Researcher: A tyrosine on one of the target's helices meets two phenylalanines from one binder helix, and a phenylalanine and an aspartate from another. The target is an HTH domain-containing protein from Clostridium, possibly just one domain of it, and the binder is an 83-residue minibinder.

Target sequence: MDNELMEMKALAESGLVGAYKKSYFVMAENSFIRNPKYNVYQKMVYLCLQSYAGIVGSCYPSKNTIAKDLNMSVRMVYNVLKQLEELGAIIIVNQIAENNRKKSNLYILCDVNKDTGDFIPESIEKFKELAEKPVKIKGK

Starting binder: QLEALLKQLAPTKEELRQFLREVEADIARNAAQLAAAEAEAGGGDDEEIEDYRHDQEFFEEMRELAQRRIEEVEAEEAARQHQ

A model of the two together, with the target as the first chain:
């Protein structure tokens, strides 16, 4: 396929987890913030993910980390993440350890069109295969 | 933090009123789900019940923030008209 897909697959297989935000500020497009297609909860969770992803465009905070950041229950975070996935805002890559224990997810964030505030599905289309099945972590 | 996010995400009175309608529906739905979970024989899943209670508090906090933001926006509008 191409180098970006292979690099993202390697990241998913690495089993990295991160609790630190990469930025205290999120540079969010005003067109997204003002887009009436998305509700306040969806915007809150997406911006939270963006604070961990920075310019890299992917991140792996736990659902508990997101819940604590936003004062939401883990159940609510899960539901909103699924809504974002259905809307095409993110790809959720489930990671599992060698012993089949589930790990925190890797989230790949879709780019936002700065003029319309809509997600640009082409920006993450190549990564969708990573979400078809859980990705088994290699090397331990 | 939540207040600052809401100020950014719903800056106008109309957006705040729409959000308020949405959160009131969320409160009603969550309260019904909590009542059903609490009524189940054997007490239901304690973790699930605690999540519903947490969500109820979250929605009620968001409702209070929205109401306060509407009052603030109305006060700002009144001050501009006074000038």
């Amino acid at each position: 396929m191409d180098n970006e897909l292979m690099e993202m697959k390697a990241l998913a297989e690495s089993g990295l987890v991160g609790a630190y935000k990469k930025s205290y500020f999120v540079m969010a497009e005003n067109s997204f913030i003002r887009n009436p297609k998305y509700n306040v909860y969806q915007k809150m969770v997406y911006l939270c993910l963006q604070s961990y992803a920075g310019i890299v465009g992917s991140c792996y905070p736990s659902k508990n980390t997101i819940a604590k950041d936003l004062n939401m229950s883990v159940r609510m975070v899960y539901n909103v993440l699924k809504q974002l996935e259905e809307l095409g805002a993110i790809i959720i890559v489930n990671q599992i350890a060698e012993n089949n224990r589930k790990k925190s997810n890797l989230y790949i964030l879709c780019d936002v069109n700065k003029d319309t505030g809509d997600f640009i599905p082409e920006s993450i289309e190549k990564f969708k295969e990573l979400a078809e099945k859980p990705v088994k972590i290699k090397g331990k | 933090q939540l207040e600052a996010l809401l100020k950014q995400l719903a800056p106008t009175k109309e957006e705040l009123r729409q959000f308020l309608r949405e959160v009131e529906a969320d409160i009603a739905r969550n309260a019904a789900q909590l009542a059903a979970a609490e009524a189940e024989a054997g007490g239901g899943d304690d973790e699930e019940i605690e999540d519903y209670r947490h969500d109820q508090e979250f929605f009620e906090e968001m409702r209070e923030l929205a109401q306060r933001r509407i009052e603030e926006v109305e006060a700002e509008e009144a001050a501009r008209q006074h000038q």

Modeller: That tyrosine is the target's Y41. All structures and binding effects here are predictions from modelled interfaces, not measurements.

Researcher: Binder Y52, in helix 3, lies against target R75. Can the Y52K mutant out-bind the starting design?

Modeller: No, it is predicted to fall far short, with no reliable bound arrangement. An aromatic ring can stack on arginine, whereas lysine probably brings an unwelcome second positive charge.

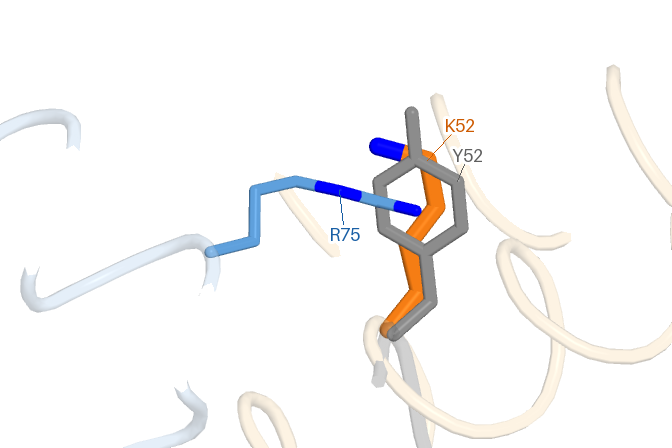
Y52K beside target R75, with the old side chain gray, the new one orange and target residues blue. These views use one predicted model apiece and draw its polar contacts as dashes; a bond that most other predictions lack is treated as absent in the text.

Researcher: Binder L2, in helix 1, touches target M44. Does L2F reduce binding?

Modeller: Yes, sharply in the prediction, and the binder's placement becomes uncertain. The rigid ring may be too bulky for this spot.

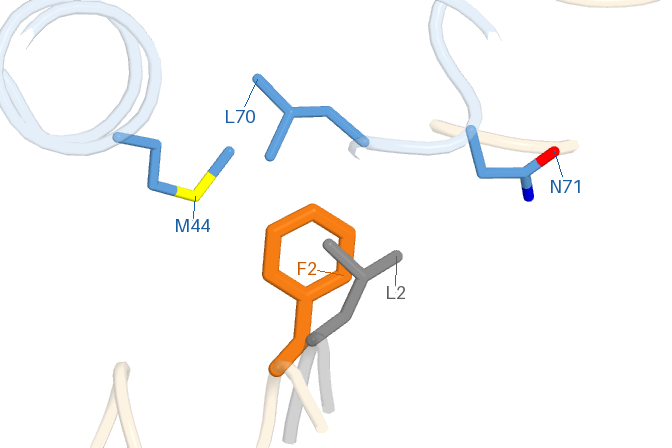
L2F with target M44, L70 and N71.

Researcher: Binder D51, in helix 3, rests on target S73 and R75. Is D51G an improvement?

Modeller: Yes, a predicted improvement, so it becomes the working design. Glycine only grazes R75, and binder H54 loses its hydrogen bond to the backbone of target N71. Those losses don't explain a gain, though removing the side chain might let the helix settle more comfortably.

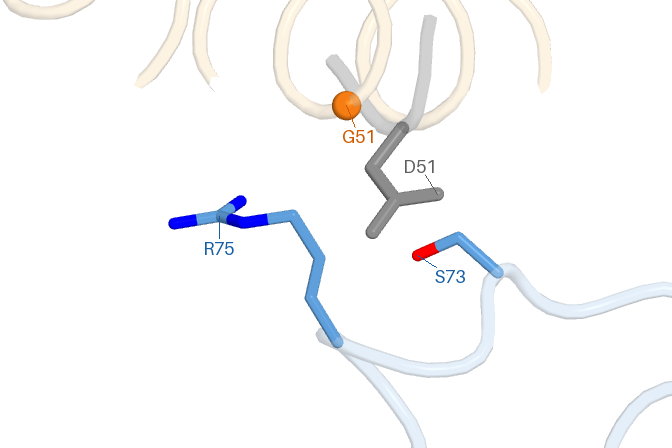
D51G with target S73 and R75.

Researcher: Binder F19, in helix 2, packs against target V40 and Y41. If F19G were made, would binding suffer?

Modeller: Yes, predicted binding would suffer badly, and no trustworthy complex emerges. Glycine probably leaves that hydrophobic surface uncovered and may also loosen the helix.

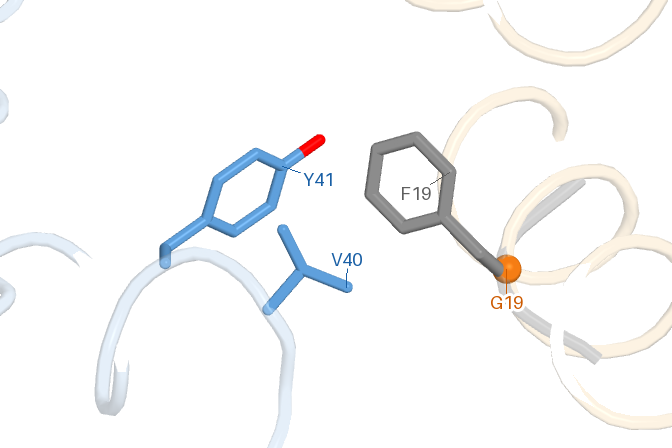
F19G laid onto the earlier design's pose, with target V40 and Y41.

Researcher: F19E puts a charged side chain in place of that same ring. Can it out-bind the working design?

Modeller: No, it is expected to fall far short, again without a dependable pose. Glutamate suits helices, so the simplest reading of both mutants is that V40 and Y41 need nonpolar cover.

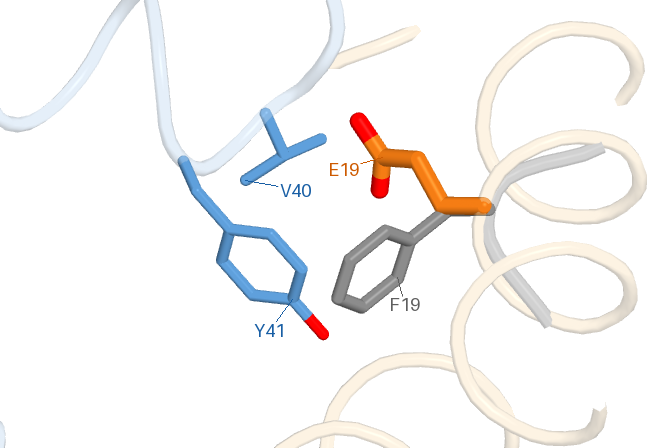
F19E laid onto the earlier design's pose, with target V40 and Y41.

Researcher: Binder H54, in helix 3, now leans on S73 in a target loop. Does H54T reduce binding?

Modeller: Yes, the predicted loss is large. Threonine only brushes target N71, M72 and S73. In this design, the shorter side chain seems to sit too far away to pack well.

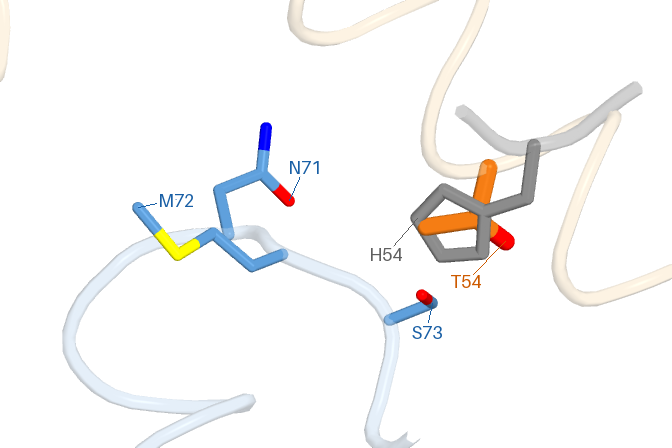
H54T with target N71, M72 and S73.

Researcher: In the working design, binder L2 contacts target M44 and L70. Does L2S improve binding?

Modeller: No, predicted binding is neither better nor worse, so leucine stays. Serine hydrogen-bonds to the backbone of L70, perhaps making up for the lost packing. Given the phenylalanine result, avoiding bulk may matter more here than being hydrophobic.

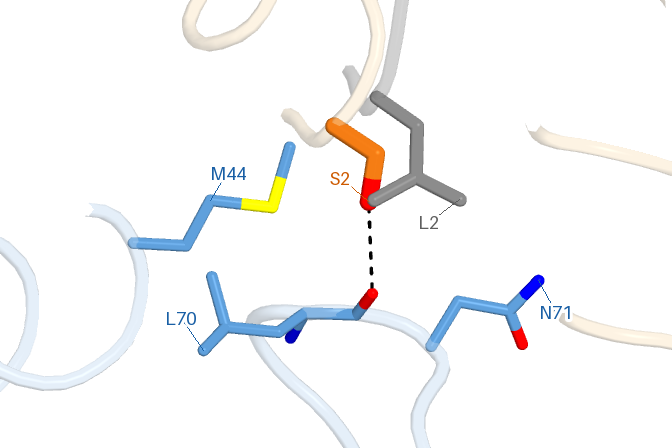
L2S with target M44, L70 and N71.

Researcher: Binder L9, in helix 1, sits against target I33, K43 and M44. Would binding suffer with L9V?

Modeller: No, it is predicted to improve, and L9V joins D51G in the working design. Valine packs on target V40 and K43, while binder M62 picks up contact with target M44. A more compact hydrophobic group may let the surrounding helices fit better.

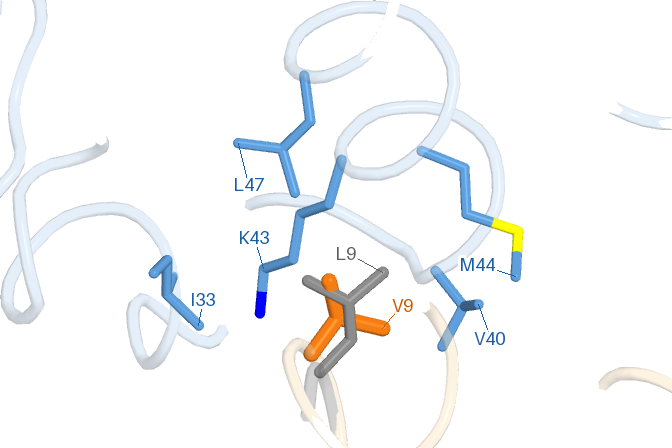
L9V with target I33, V40, K43, M44 and L47.

Researcher: Binder F59, in helix 3, contacts target Y41 and M76. Can F59L out-bind the working design?

Modeller: No, it falls far short in the prediction, and how it would dock is unclear. Leucine is still hydrophobic, so the ring's reach and flat face are probably what this tyrosine and methionine need.

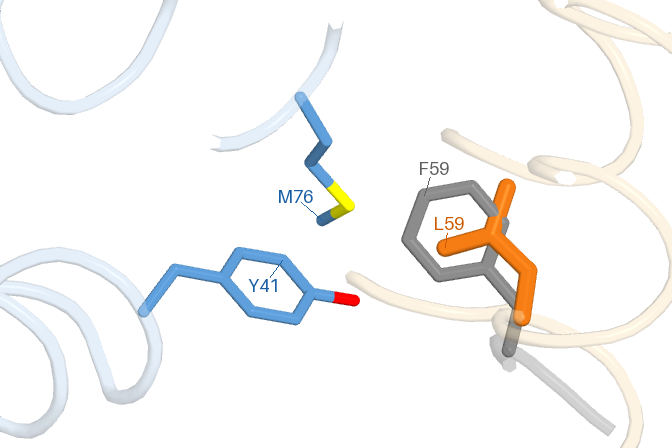
F59L with target Y41 and M76.

Researcher: Binder E22, in helix 2, makes only glancing contact with target N39. Does E22V reduce binding?

Modeller: Yes, it is predicted to reduce it greatly, leaving no convincing pose. So faint a contact doesn't explain that. Valine is less favorable in helices and removes a charge, either of which might matter.

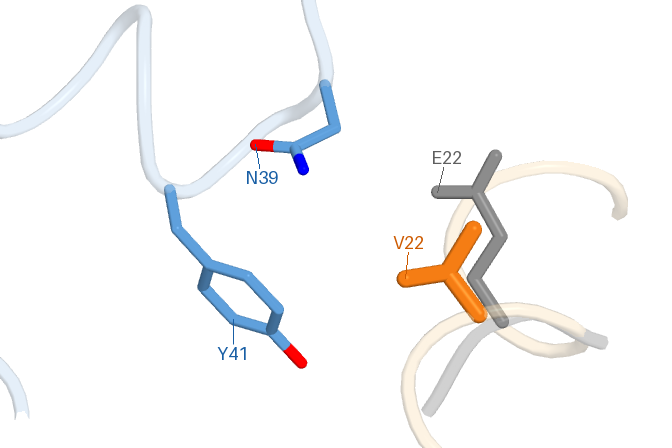
E22V laid onto the earlier design's pose, with target N39 and Y41.

Researcher: Binder L6, in helix 1, just reaches target V40 and M44. Is L6V an improvement?

Modeller: No, a predicted regression. Valine makes no consistent target contact, and binder M62 loses its hold on M44. Leucine's extra length may support the packing around that methionine.

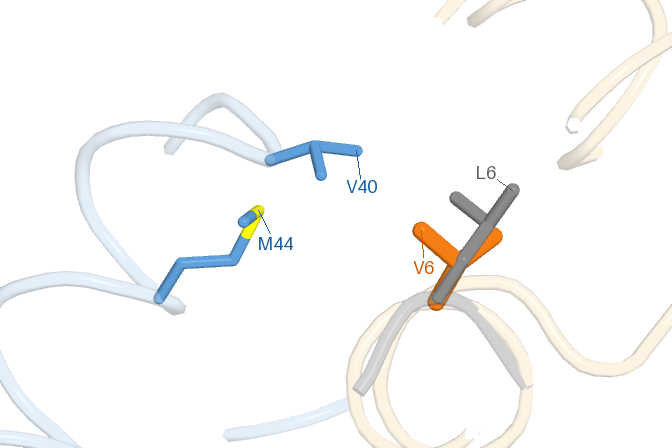
L6V with target V40 and M44.

Researcher: Binder H54 still rests on target S73. If H54L were made, would binding suffer?

Modeller: Yes, predicted binding would suffer. Leucine keeps the S73 contact, and binder D55 gains a hydrogen bond to the S73 backbone and packing on target M76. But binder Q8 comes away from target I33, so a small shift may help one end of the interface at the other's expense.

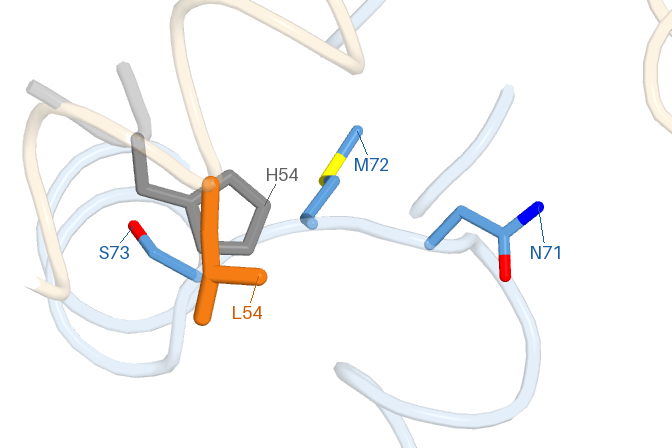
H54L with target N71, M72 and S73.

Researcher: Binder V9 lies against target V40 and K43. Can V9E out-bind the working design?

Modeller: No, it is predicted to fall far short, with no well-defined complex. Glutamate could in principle pair with lysine, but the surroundings are largely nonpolar, and burying a charge there probably costs too much.

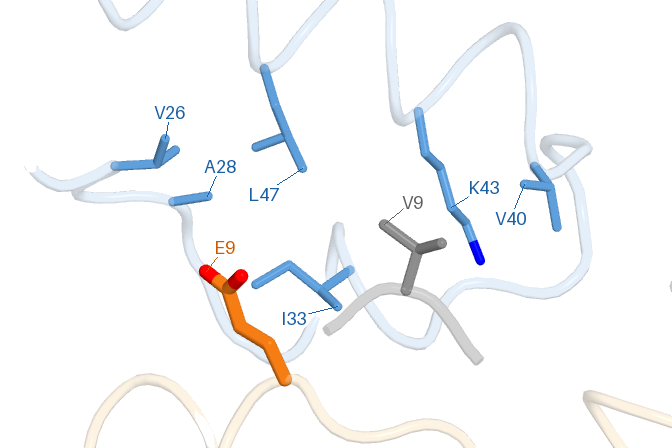
V9E laid onto the earlier design's pose, with target V26, A28, I33, V40, K43 and L47.

Researcher: Binder F58, in helix 3, nestles among target Y41, N71, M72 and M76. Does F58Y reduce binding?

Modeller: Yes, the computed drop is steep, and the binder finds no reliable position. The only addition is a hydroxyl, which suggests a snug pocket with no room or hydrogen-bond partner for it.

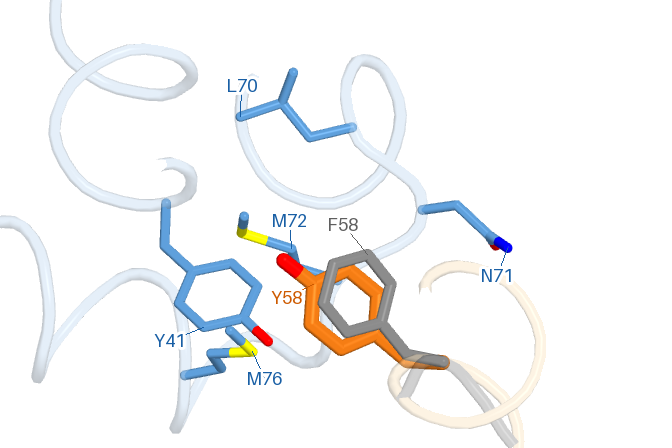
F58Y laid onto the earlier design's pose, with target Y41, L70, N71, M72 and M76.

Researcher: H54A trims the binder histidine that touches target S73 down to a methyl group. Is that an improvement?

Modeller: No, a large predicted regression. Alanine scarcely reaches S73. Binder L5 and L6 gain packing on target L47 and M44 respectively, but binder Q8 loses target I33 and binder P11 loses target R34. Alanine may be too small to brace the binder against the loop.

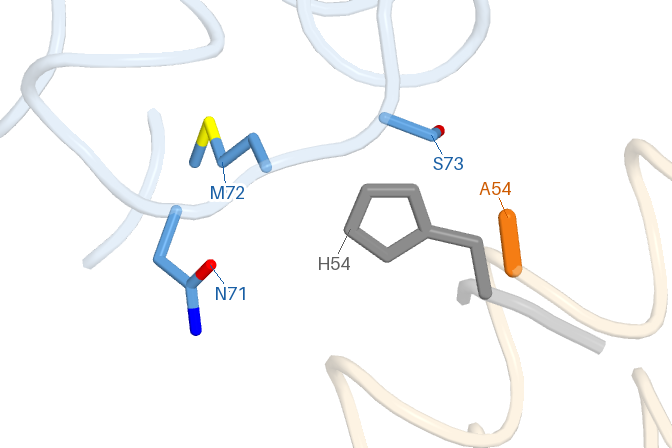
H54A with target N71, M72 and S73.

Researcher: Binder D55, in helix 3, hydrogen-bonds to target S73 and forms a salt bridge with target R75. Would binding suffer with D55E?

Modeller: Yes, it is expected to suffer heavily. Glutamate keeps both interactions and also packs on S73, while binder L5 gains target L47 and binder Q8 loses target I33. The local contacts don't account for the drop, though the longer side chain may nudge the binder out of position.

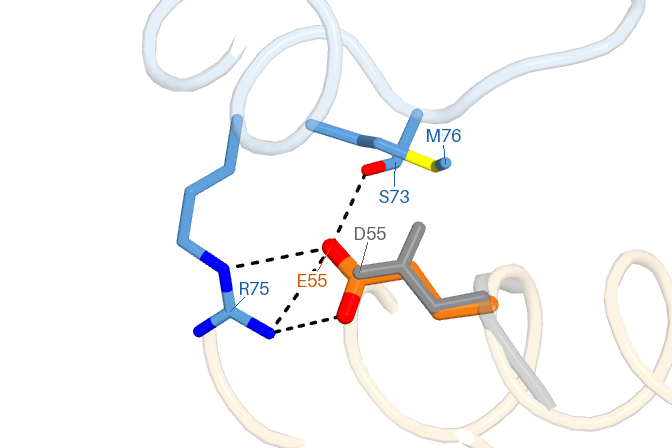
D55E with target S73, R75 and M76, the old binder laid onto the new pose.

Researcher: Y52W enlarges the binder ring that lies on target R75. Can it out-bind the working design?

Modeller: No, the prediction is a tie, and tyrosine stays. Tryptophan packs on R75 too. Taken with the lysine result, this suggests that an aromatic face matters and extra ring area adds little.

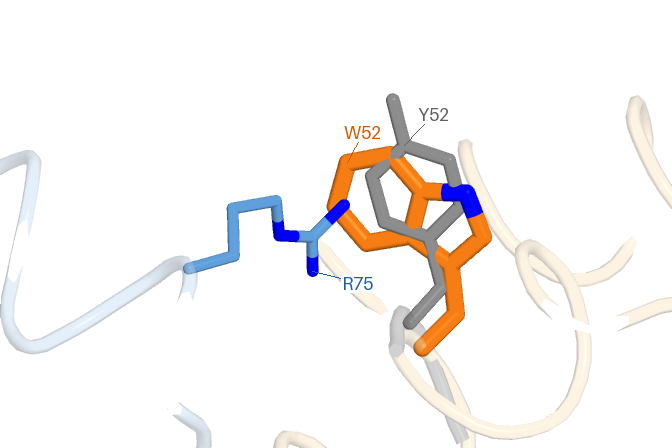
Y52W with target R75.

Researcher: H54T comes up again, now in a working design carrying both D51G and L9V, where the histidine touches target S73. Does it reduce binding?

Modeller: No, here it increases predicted binding and is carried forward. Threonine packs on target M72 and S73, and binder L2 gains contact with target N71. Binder D55 adds a hydrogen bond to the S73 backbone and packs on target M76.

The only sequence difference from the earlier H54T mutant is L9V, which may seat the binder so that threonine reaches the loop. That is tentative, since variability in the predictions could also contribute. H54L gives D55 the same extra contacts with a worse predicted result, so they alone can't explain the gain.

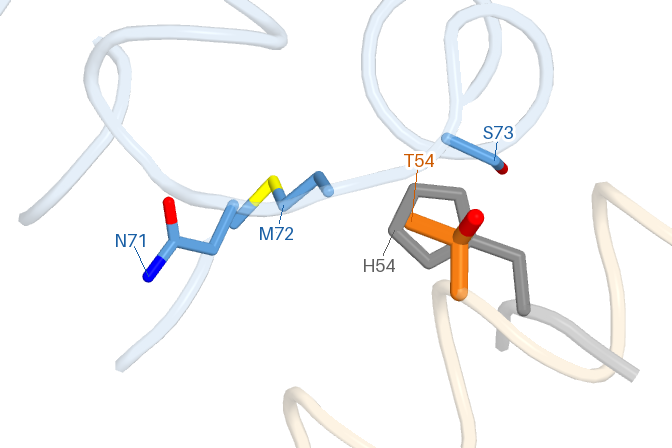
H54T in the design carrying L9V, with target N71, M72 and S73.

Researcher: Binder T54 now contacts target M72 and S73. Is T54Q an improvement?

Modeller: No, a major regression in predicted binding. Glutamine keeps S73 but loses M72, and the contacts that L2 and D55 gained with threonine disappear, although binder L6 now packs on target M44. The long, flexible side chain probably fits the loop less closely.

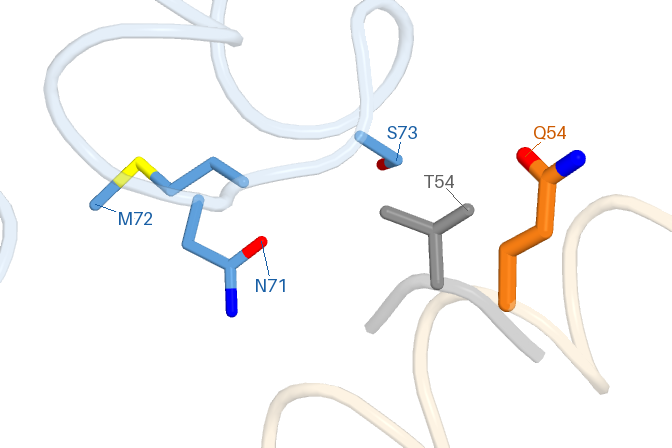
T54Q with target N71, M72 and S73.

Researcher: Which design is best overall?

Modeller: The one carrying D51G, L9V and H54T. It is predicted to bind far better than the starting design, with a confidently modelled interface.

Final binder: QLEALLKQVAPTKEELRQFLREVEADIARNAAQLAAAEAEAGGGDDEEIEGYRTDQEFFEEMRELAQRRIEEVEAEEAARQHQ

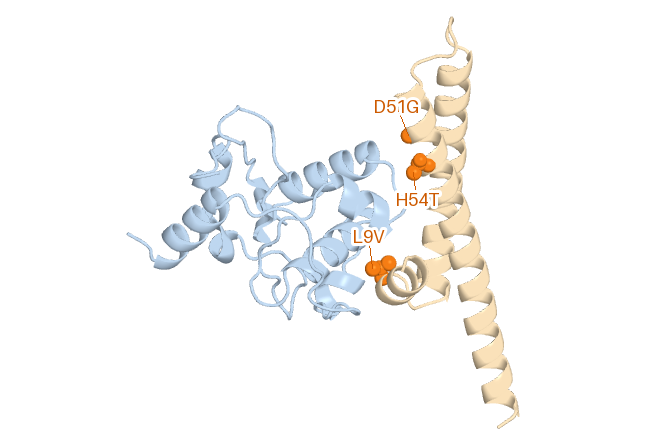
The whole final complex, with the target pale blue, the binder pale orange and the side chains that differ from the start as orange spheres.

Researcher: What does this target want from a binder?

Modeller: The predictions favor phenylalanines at binder positions 19, 58 and 59, surrounding target Y41 and covering V40, M44, M72 and M76. Along helix 1, they favor valine at 9 against target V40 and K43, leucine at 6, and leucine or serine at 2.

Near target S73 and R75, they favor aspartate at binder position 55, an aromatic ring at 52 and glycine over aspartate at 51. Threonine is preferred at 54, but only with valine at 9. The final model also has binder E15 pairing with target R34 and binder D26 hydrogen-bonding to target Y41, though neither is tested by mutation.

The predictions argue against charge at binder positions 9 and 19, stripping the ring from 19 or 59, and lysine facing target R75. They also disfavor extra bulk at 2, 55 or 58, valine at 6 or 22, and alanine, leucine or glutamine at 54. Even one added hydroxyl or methylene can be costly in these models.